User: A tryptophan on a strand, next to an isoleucine and a valine, stands out at this site on a TF-B3 domain-containing protein from Corchorus. I have the target and an antibody Fv, with each chain numbered sequentially.

Target: MALCSKIIEHDDTGRYLTINQIYTEPFPSAAASGKLRVEDNNGIVWILSYRVKSGGTRVFSGDWPRFVQNYKVKAGNTIVIGMNGTGSTDHKIEVM

Starting Fv: VH: QVQLVQSGAEVKKPGASVKVSCKASGYTFTDYLIHWVRQAPGQGLEWMGWINPKRGNTNYTQMFQGRVTMTRDTSISTAYMEVSRLRSDDTAVYYCARGPLTPSSASILDVWGKGTTVTVSS VL: QSALTQPPSASGSPGQSVTISCTGTSSDIGDNNYISWYQQHPGKAPKLMIYEVSKRPSGVPDRFSGSKSGNTASLTVSGLQAEDEADYYCSSSVPNFTMVFGGGTKLTVL

Backbone model:
Amino acid sequence: MALCSKIIEHDDTGRYLTINQIYTEPFPSAAASGKLRVEDNNGIVWILSYRVKSGGTRVFSGDWPRFVQNYKVKAGNTIVIGMNGTGSTDHKIEVM
Amino acid sequence: QVQLVQSGAEVKKPGASVKVSCKASGYTFTDYLIHWVRQAPGQGLEWMGWINPKRGNTNYTQMFQGRVTMTRDTSISTAYMEVSRLRSDDTAVYYCARGPLTPSSASILDVWGKGTTVTVSS
Amino acid sequence: QSALTQPPSASGSPGQSVTISCTGTSSDIGDNNYISWYQQHPGKAPKLMIYEVSKRPSGVPDRFSGSKSGNTASLTVSGLQAEDEADYYCSSSVPNFTMVFGGGTKLTVL
Repeated sequence: MALCSKIIEHDDTGRYLTINQIYTEPFPSAAASGKLRVEDNNGIVWILSYRVKSGGTRVFSGDWPRFVQNYKVKAGNTIVIGMNGTGSTDHKIEVM
Repeated sequence: QVQLVQSGAEVKKPGASVKVSCKASGYTFTDYLIHWVRQAPGQGLEWMGWINPKRGNTNYTQMFQGRVTMTRDTSISTAYMEVSRLRSDDTAVYYCARGPLTPSSASILDVWGKGTTVTVSS
Repeated sequence: QSALTQPPSASGSPGQSVTISCTGTSSDIGDNNYISWYQQHPGKAPKLMIYEVSKRPSGVPDRFSGSKSGNTASLTVSGLQAEDEADYYCSSSVPNFTMVFGGGTKLTVL
């Protein structure tokens, strides 16, 4: 189940990923900041630091720029963060 | 104590295959990647690939694609690496090493086996 | 794959400091790449000395230090001792979850 998604913009390919499209609250948790463990399709776990801005925008950092580099994420790709029904973490991340 | 114990030395002829084992102990086997690294006599370290023991998926360096197979048996905490169609230039010490599942730490190989010498000669 | 370039040899006298360089492209050694260093004595498996550019595992003396500037990582060994004579390899994680090693540097303690 997708919890948020974004069509990547150029500004997202640096240090920060900014997401406004949140499908389910609370996300990543009830806390306004923290760390989110996401598993990719290879079973590799990425640690995304996050904060929730006033207005509800989520800003992710931490491993994000390394994820971008590893998967060669570019403007026009879609990022989806959702529930991880079968993995070792509660959440998963996909690039489409 | 965390350790990786490898199988013994092998002598093979060109065209044969070799399968090296790497038994893990002292930690949860499925929580870490197992990497394989080889070193030809007098040469540097050459990364071959990894296996994720939980999922069984692998990632191989381009040079070994099609000739290497990495597998595991989680019931005995053992990883395996097999090289097929051996050539004399596959003569090397083959090491297993563990690394974290997090790519931000992927260049960390903190525990190594002692190595398995594979000699390929006619 | 991308190559990491190390000098083939380095030397120093006991008590001196030696710096070993490791140079790559911006995709091999950039802002988002972690660098590790391994020490290997003859006939032995490599040993992790530095990870995440500058961190030391437990048991590695503080005379081993690491840094990165631009596309060059550096290992500095201060207060050289005879047991520091070994081969040293840098490594970096690169795209698609692959890993590369530098060519190695033979450190001689004079």

How does the antibody sit?

Model: Every structure and outcome here is computed, with no measured affinity behind it. Heavy CDR-H3 lies along the target strand carrying I44, V45 and W46. Heavy CDR-H2 meets target E39 and the loop at N41 and N42, while the light chain faces the target helix spanning D63 to Y71. Each trial is compared with the parent, the best design so far.

User: Would heavy T102I outcompete the starting design?

Model: No, it is predicted to lose by a wide margin. Heavy T102 packs against target V45, but with isoleucine there is no reliable pose to inspect. Threonine's smaller size or its hydroxyl may matter beside this strand.

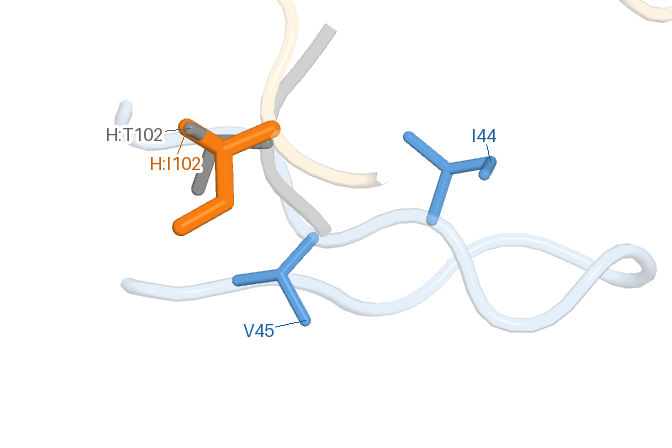
Heavy T102I with target I44 and V45, showing the old side chain in gray, the new one in orange and target residues in blue. Dashes in these pictures mark polar contacts in a single prediction; the discussion ignores those that don't recur across predictions.

User: Does light Y34W gain or lose affinity?

Model: It loses predicted affinity. Light Y34 both hydrogen-bonds to target R66 and rests against it. Tryptophan is bulkier and lacks the hydroxyl, a possible cause, though the variant's placement is too uncertain to tell.

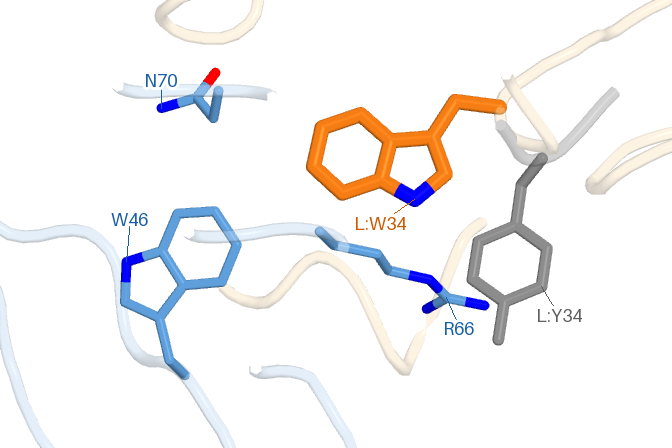
Light Y34W with target W46, R66 and N70.

User: Does heavy P103Y weaken binding?

Model: No, it strengthens predicted binding and becomes the parent. The proline lies against target I44 and W46. The tyrosine packs against target W46 and R66 and forms a backbone-to-backbone hydrogen bond with V45, while light P95 gains contact with target Q69. Proline has no backbone NH, so replacing it probably lets the loop pair more fully with the strand.

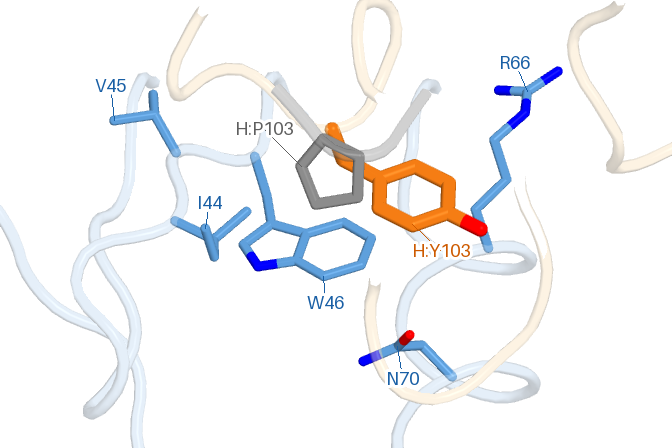
Heavy P103Y with target I44, V45, W46, R66 and N70.

User: Is the light N96R version a better binder than the parent?

Model: No, it is predicted to be poorer. Either residue hydrogen-bonds to target N70 through its backbone, but arginine puts a positive charge near target K72, which probably repels it. Light N32 also loses target P65 and Q69, and light Y34 loses its hydrogen bond to R66.

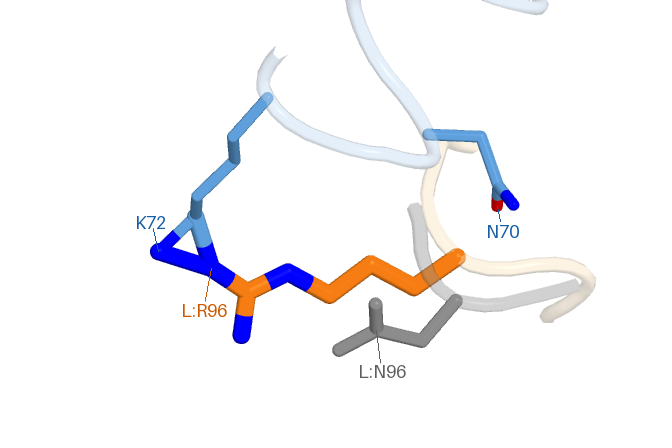
Light N96R with target N70 and K72.

User: Would heavy N52Y hurt the antibody's grip?

Model: Yes, it is expected to weaken binding. In this parent, heavy N52 only grazes target N42 and G43, whereas tyrosine presses against G43. The added contact brings no benefit, perhaps because a large ring fits poorly so near the target's backbone.

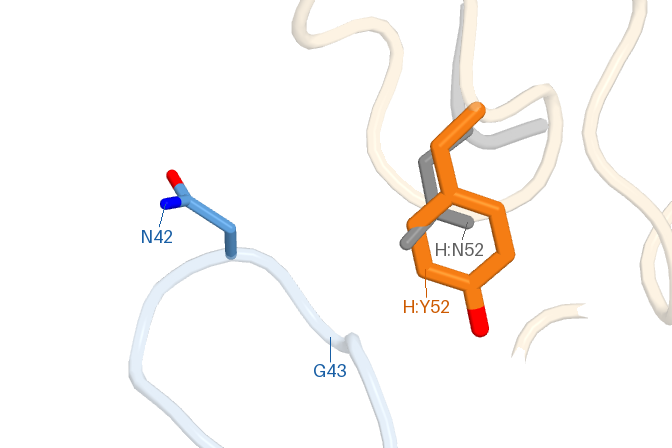
Heavy N52Y with target N42 and G43.

User: Would heavy Y103Q outcompete the parent?

Model: Plausibly not; they look evenly matched in the predictions, so tyrosine stays. Glutamine keeps the backbone bond to target V45 and the packing against W46 and R66, though light N32 loses its bond to target Q69. This suggests the gain over proline comes from backbone pairing and a longer side chain, with no need for an aromatic ring.

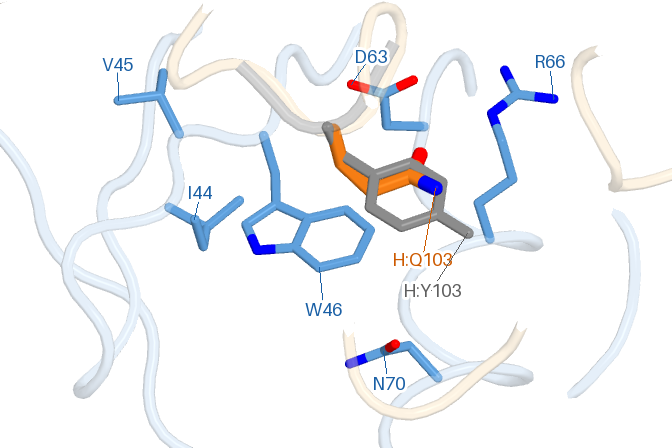
Heavy Y103Q with target I44, V45, W46, D63, R66 and N70.

User: What does light N32R do to affinity?

Model: Predicted affinity falls. Light N32 sits against target P65 and R66 and hydrogen-bonds to Q69. Arginine merely brushes Q69, and light P95 loses that residue too. A long, positive side chain may be unwelcome beside target R66.

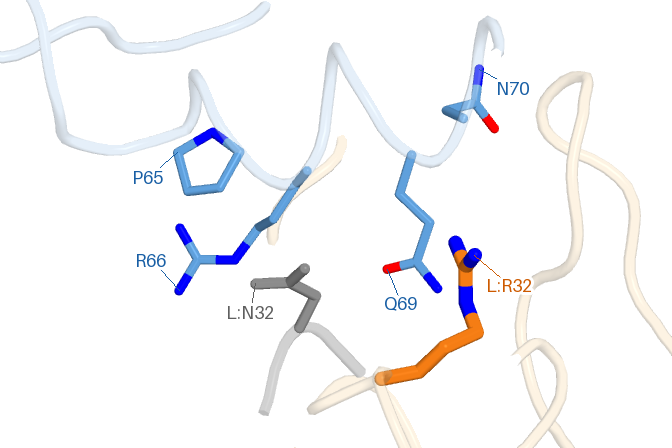
Light N32R with target P65, R66, Q69 and N70.

User: Does heavy L101G weaken binding?

Model: Yes, in the prediction it does. Heavy L101 pairs its backbone with target V45, while glycine makes no lasting contact. The pose shifts, and heavy Y103 loses its hold on target V45 and W46. New contacts with target N42, Q69 and K72 do not compensate. Glycine's flexibility probably unsettles the loop, so a side chain can matter even where the backbone makes the contact.

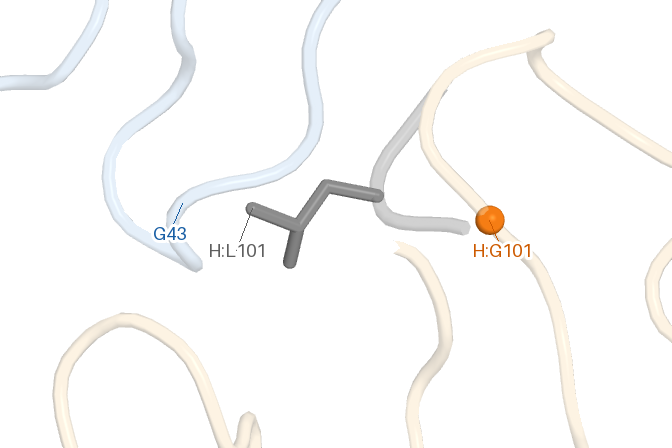
Heavy L101G with target G43.

User: Does light D31Y make a better binder?

Model: No, a poorer one, as modelled. The aspartate hardly reaches target R66, while the tyrosine bonds to it through its backbone, and heavy R55 gains a bond to the backbone of target D40. However, light N32 loses target P65, R66 and Q69. Removing a negative charge near R66 may be part of the cost.

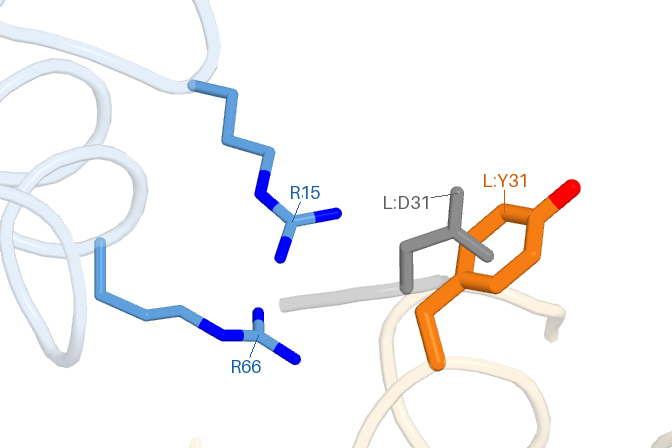
Light D31Y with target R15 and R66.

User: Would light N32L loosen the grip?

Model: No, predicted binding holds about steady, and the parent stays. Leucine gives up the asparagine's contacts with target P65, R66 and Q69. Heavy R55 also slips off target N42, and light P95 off Q69. The contacts don't explain the tie, but it suggests that arginine's penalty here involves more than lost contacts, perhaps its charge.

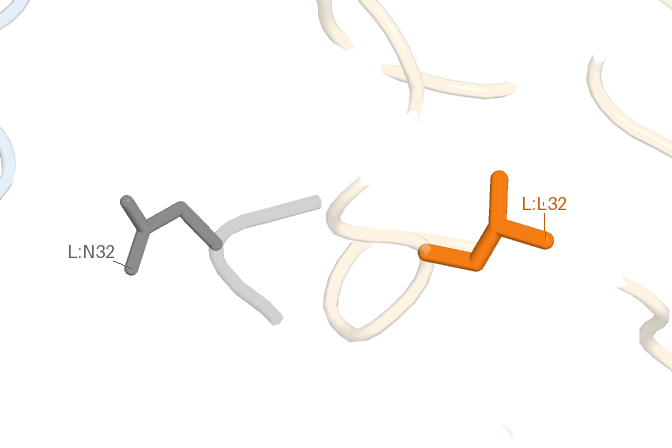
Light N32L, with the old binder laid onto the new pose and no target residue close enough to draw.

User: Would heavy N52T outcompete the parent?

Model: No, it would plausibly lose, going by the prediction. Asparagine skims target N42 and G43, and threonine only N42. Heavy R55 stops packing against N42, and heavy N57 loses its bond to that residue's backbone. Since tyrosine also fares worse, asparagine's shape may help arrange CDR-H2 against the target loop.

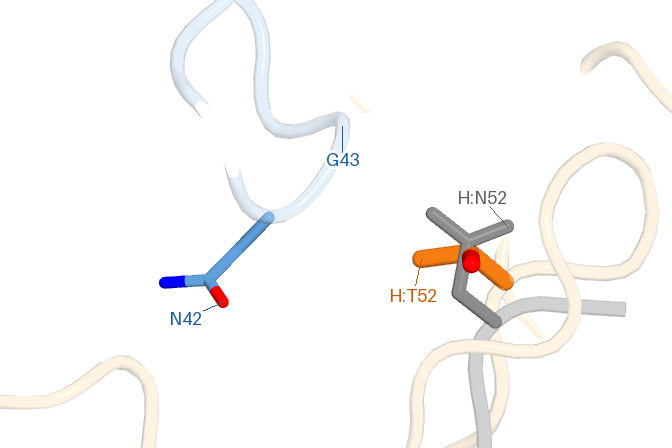
Heavy N52T with target N42 and G43.

User: Do heavy I108T and L109F together gain or lose affinity?

Model: They gain predicted affinity, and both pass into the parent. Neither position holds a steady target contact before or after. Elsewhere, heavy W50 meets target N42, heavy R55 bonds to the backbone of target D40, and light N33 bonds to target Q69 as light P95 leaves it. The pair may reshape the base of CDR-H3, but neither edit can be credited alone.

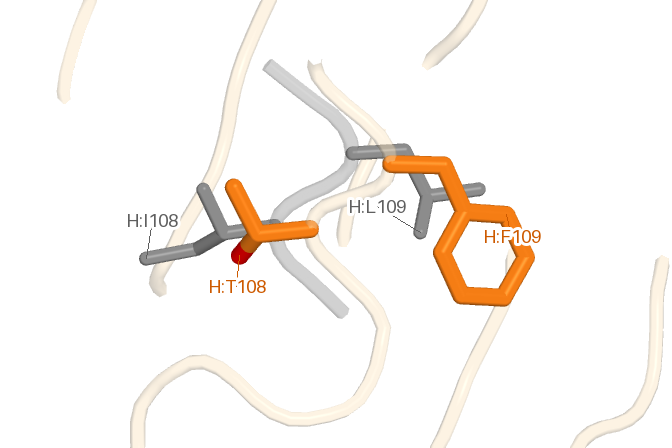
Heavy I108T and L109F, with no target residue close enough to draw.

User: Does heavy S107H weaken binding?

Model: No, predicted binding looks unaffected, and serine stays. Neither residue engages the target consistently. Heavy L33 and Y103 pick up target I44, and heavy N57 bonds to target N42, while light N33 loses target Q69, all with no clear net effect.

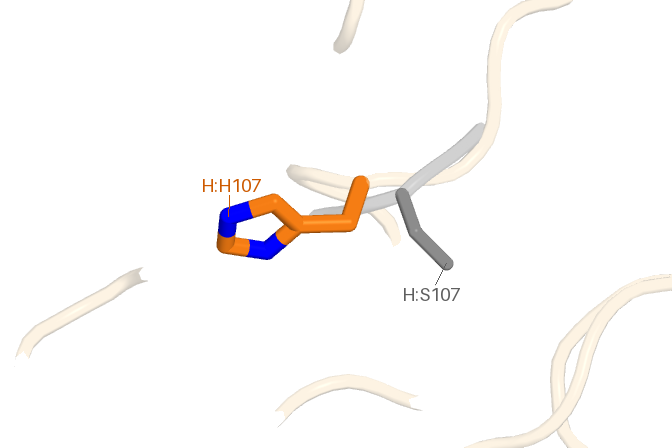
Heavy S107H, with no target residue close enough to draw.

User: On this parent, is the light Y34W version a better binder?

Model: No, it is predicted to be far poorer. The tyrosine's hydrogen bond and packing with target R66 disappear, leaving tryptophan just grazing target D63. Light N32 loses target P65 and R66 too, and heavy-chain gains at target I44 and N42 do not make up for it. Losses on both parents suggest that tyrosine's size and hydroxyl suit this helix.

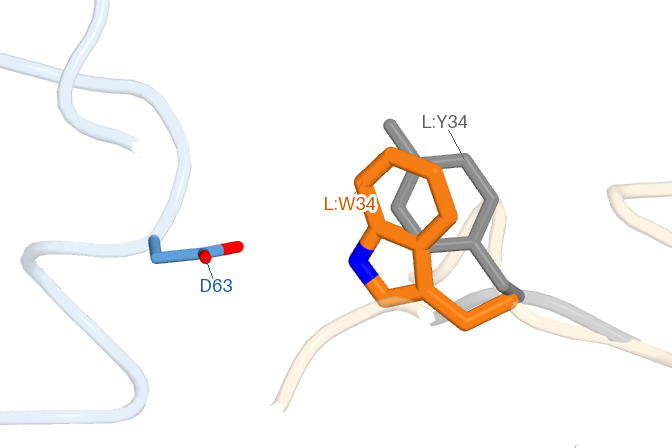
Light Y34W with target D63, the old binder laid onto the new pose.

User: Would heavy A106I hurt the grip?

Model: No, it is expected to improve it, and it is carried forward. Alanine has no stable contact, while isoleucine just reaches target I44. Heavy L33 and Y103 close on I44 and heavy N57 bonds to target N42, though the contacts gained with heavy I108T and L109F fade. Heavy S107H shows the same gains without benefit, so they alone don't explain this. Isoleucine may help fill out the nonpolar patch around I44.

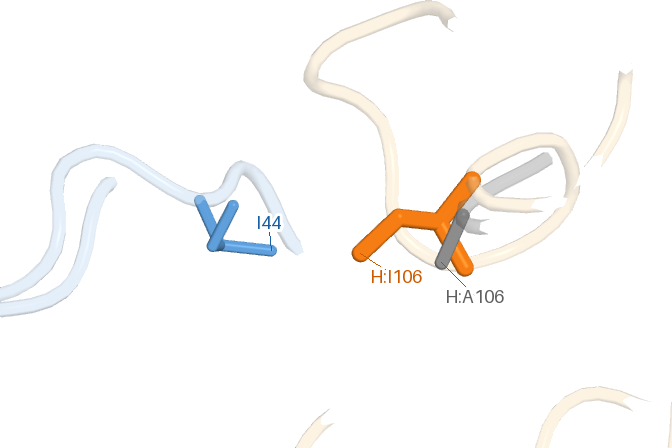
Heavy A106I with target I44.

User: Would light F97L outcompete the parent?

Model: Yes, the prediction says it plausibly would, so it is kept. Phenylalanine packs against target I44, W46, N70 and Y71. Leucine trades Y71 for N42 and keeps the rest, including the backbone bond to N70. Heavy Y103 now packs against and hydrogen-bonds to target N70, perhaps because the smaller leucine leaves it room.

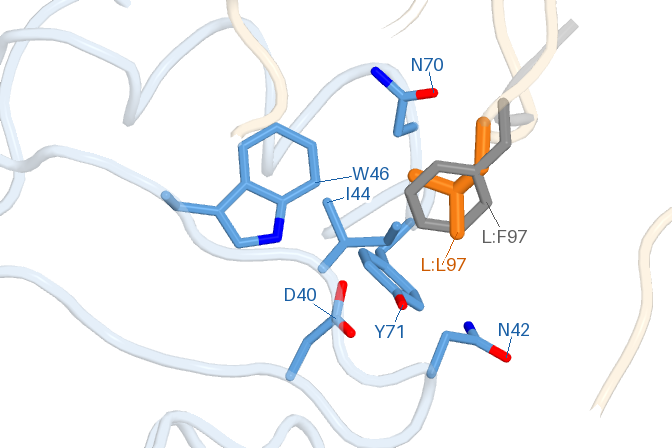
Light F97L with target D40, N42, I44, W46, N70 and Y71.

User: Which design comes out best overall?

Model: The one combining heavy P103Y, A106I, I108T and L109F with light F97L. It is predicted to bind far better than the start, and its interface is modelled with confidence.

Final Fv: VH: QVQLVQSGAEVKKPGASVKVSCKASGYTFTDYLIHWVRQAPGQGLEWMGWINPKRGNTNYTQMFQGRVTMTRDTSISTAYMEVSRLRSDDTAVYYCARGPLTYSSISTFDVWGKGTTVTVSS VL: QSALTQPPSASGSPGQSVTISCTGTSSDIGDNNYISWYQQHPGKAPKLMIYEVSKRPSGVPDRFSGSKSGNTASLTVSGLQAEDEADYYCSSSVPNLTMVFGGGTKLTVL

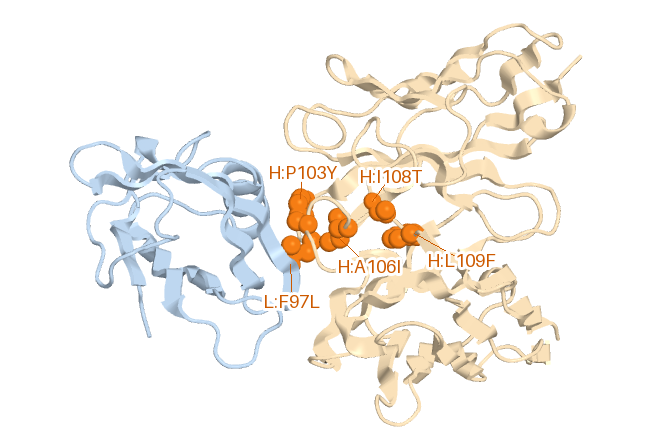
The whole final complex, with the target pale blue, the binder pale orange and side chains that differ from the start as orange spheres.

User: What does this target want from a binder?

Model: The predictions favor a CDR-H3 that pairs its backbone with target V45: leucine at heavy 101, threonine at 102, and a residue with a free backbone NH at 103, where tyrosine and glutamine do about equally well. Around target I44 and W46 they favor moderately sized nonpolar side chains, with leucine at light 97 and isoleucine at heavy 106 joining heavy L33. Heavy T108 and F109 help as a pair, apparently indirectly.

The edges are more polar. Light Y34 bonds to target D63 and R66, heavy N52 and N57 bond to target N42, and heavy R55 forms a salt bridge with target E39, though no trial tests heavy 55 or 57.

The predictions disfavor arginine at light 32 or 96, near the target's positive R66 and K72, along with tryptophan at light 34 and tyrosine at light 31. On the heavy chain, they argue against tyrosine or threonine at 52, and against glycine at 101, isoleucine at 102 or proline at 103, where the loop meets the target strand.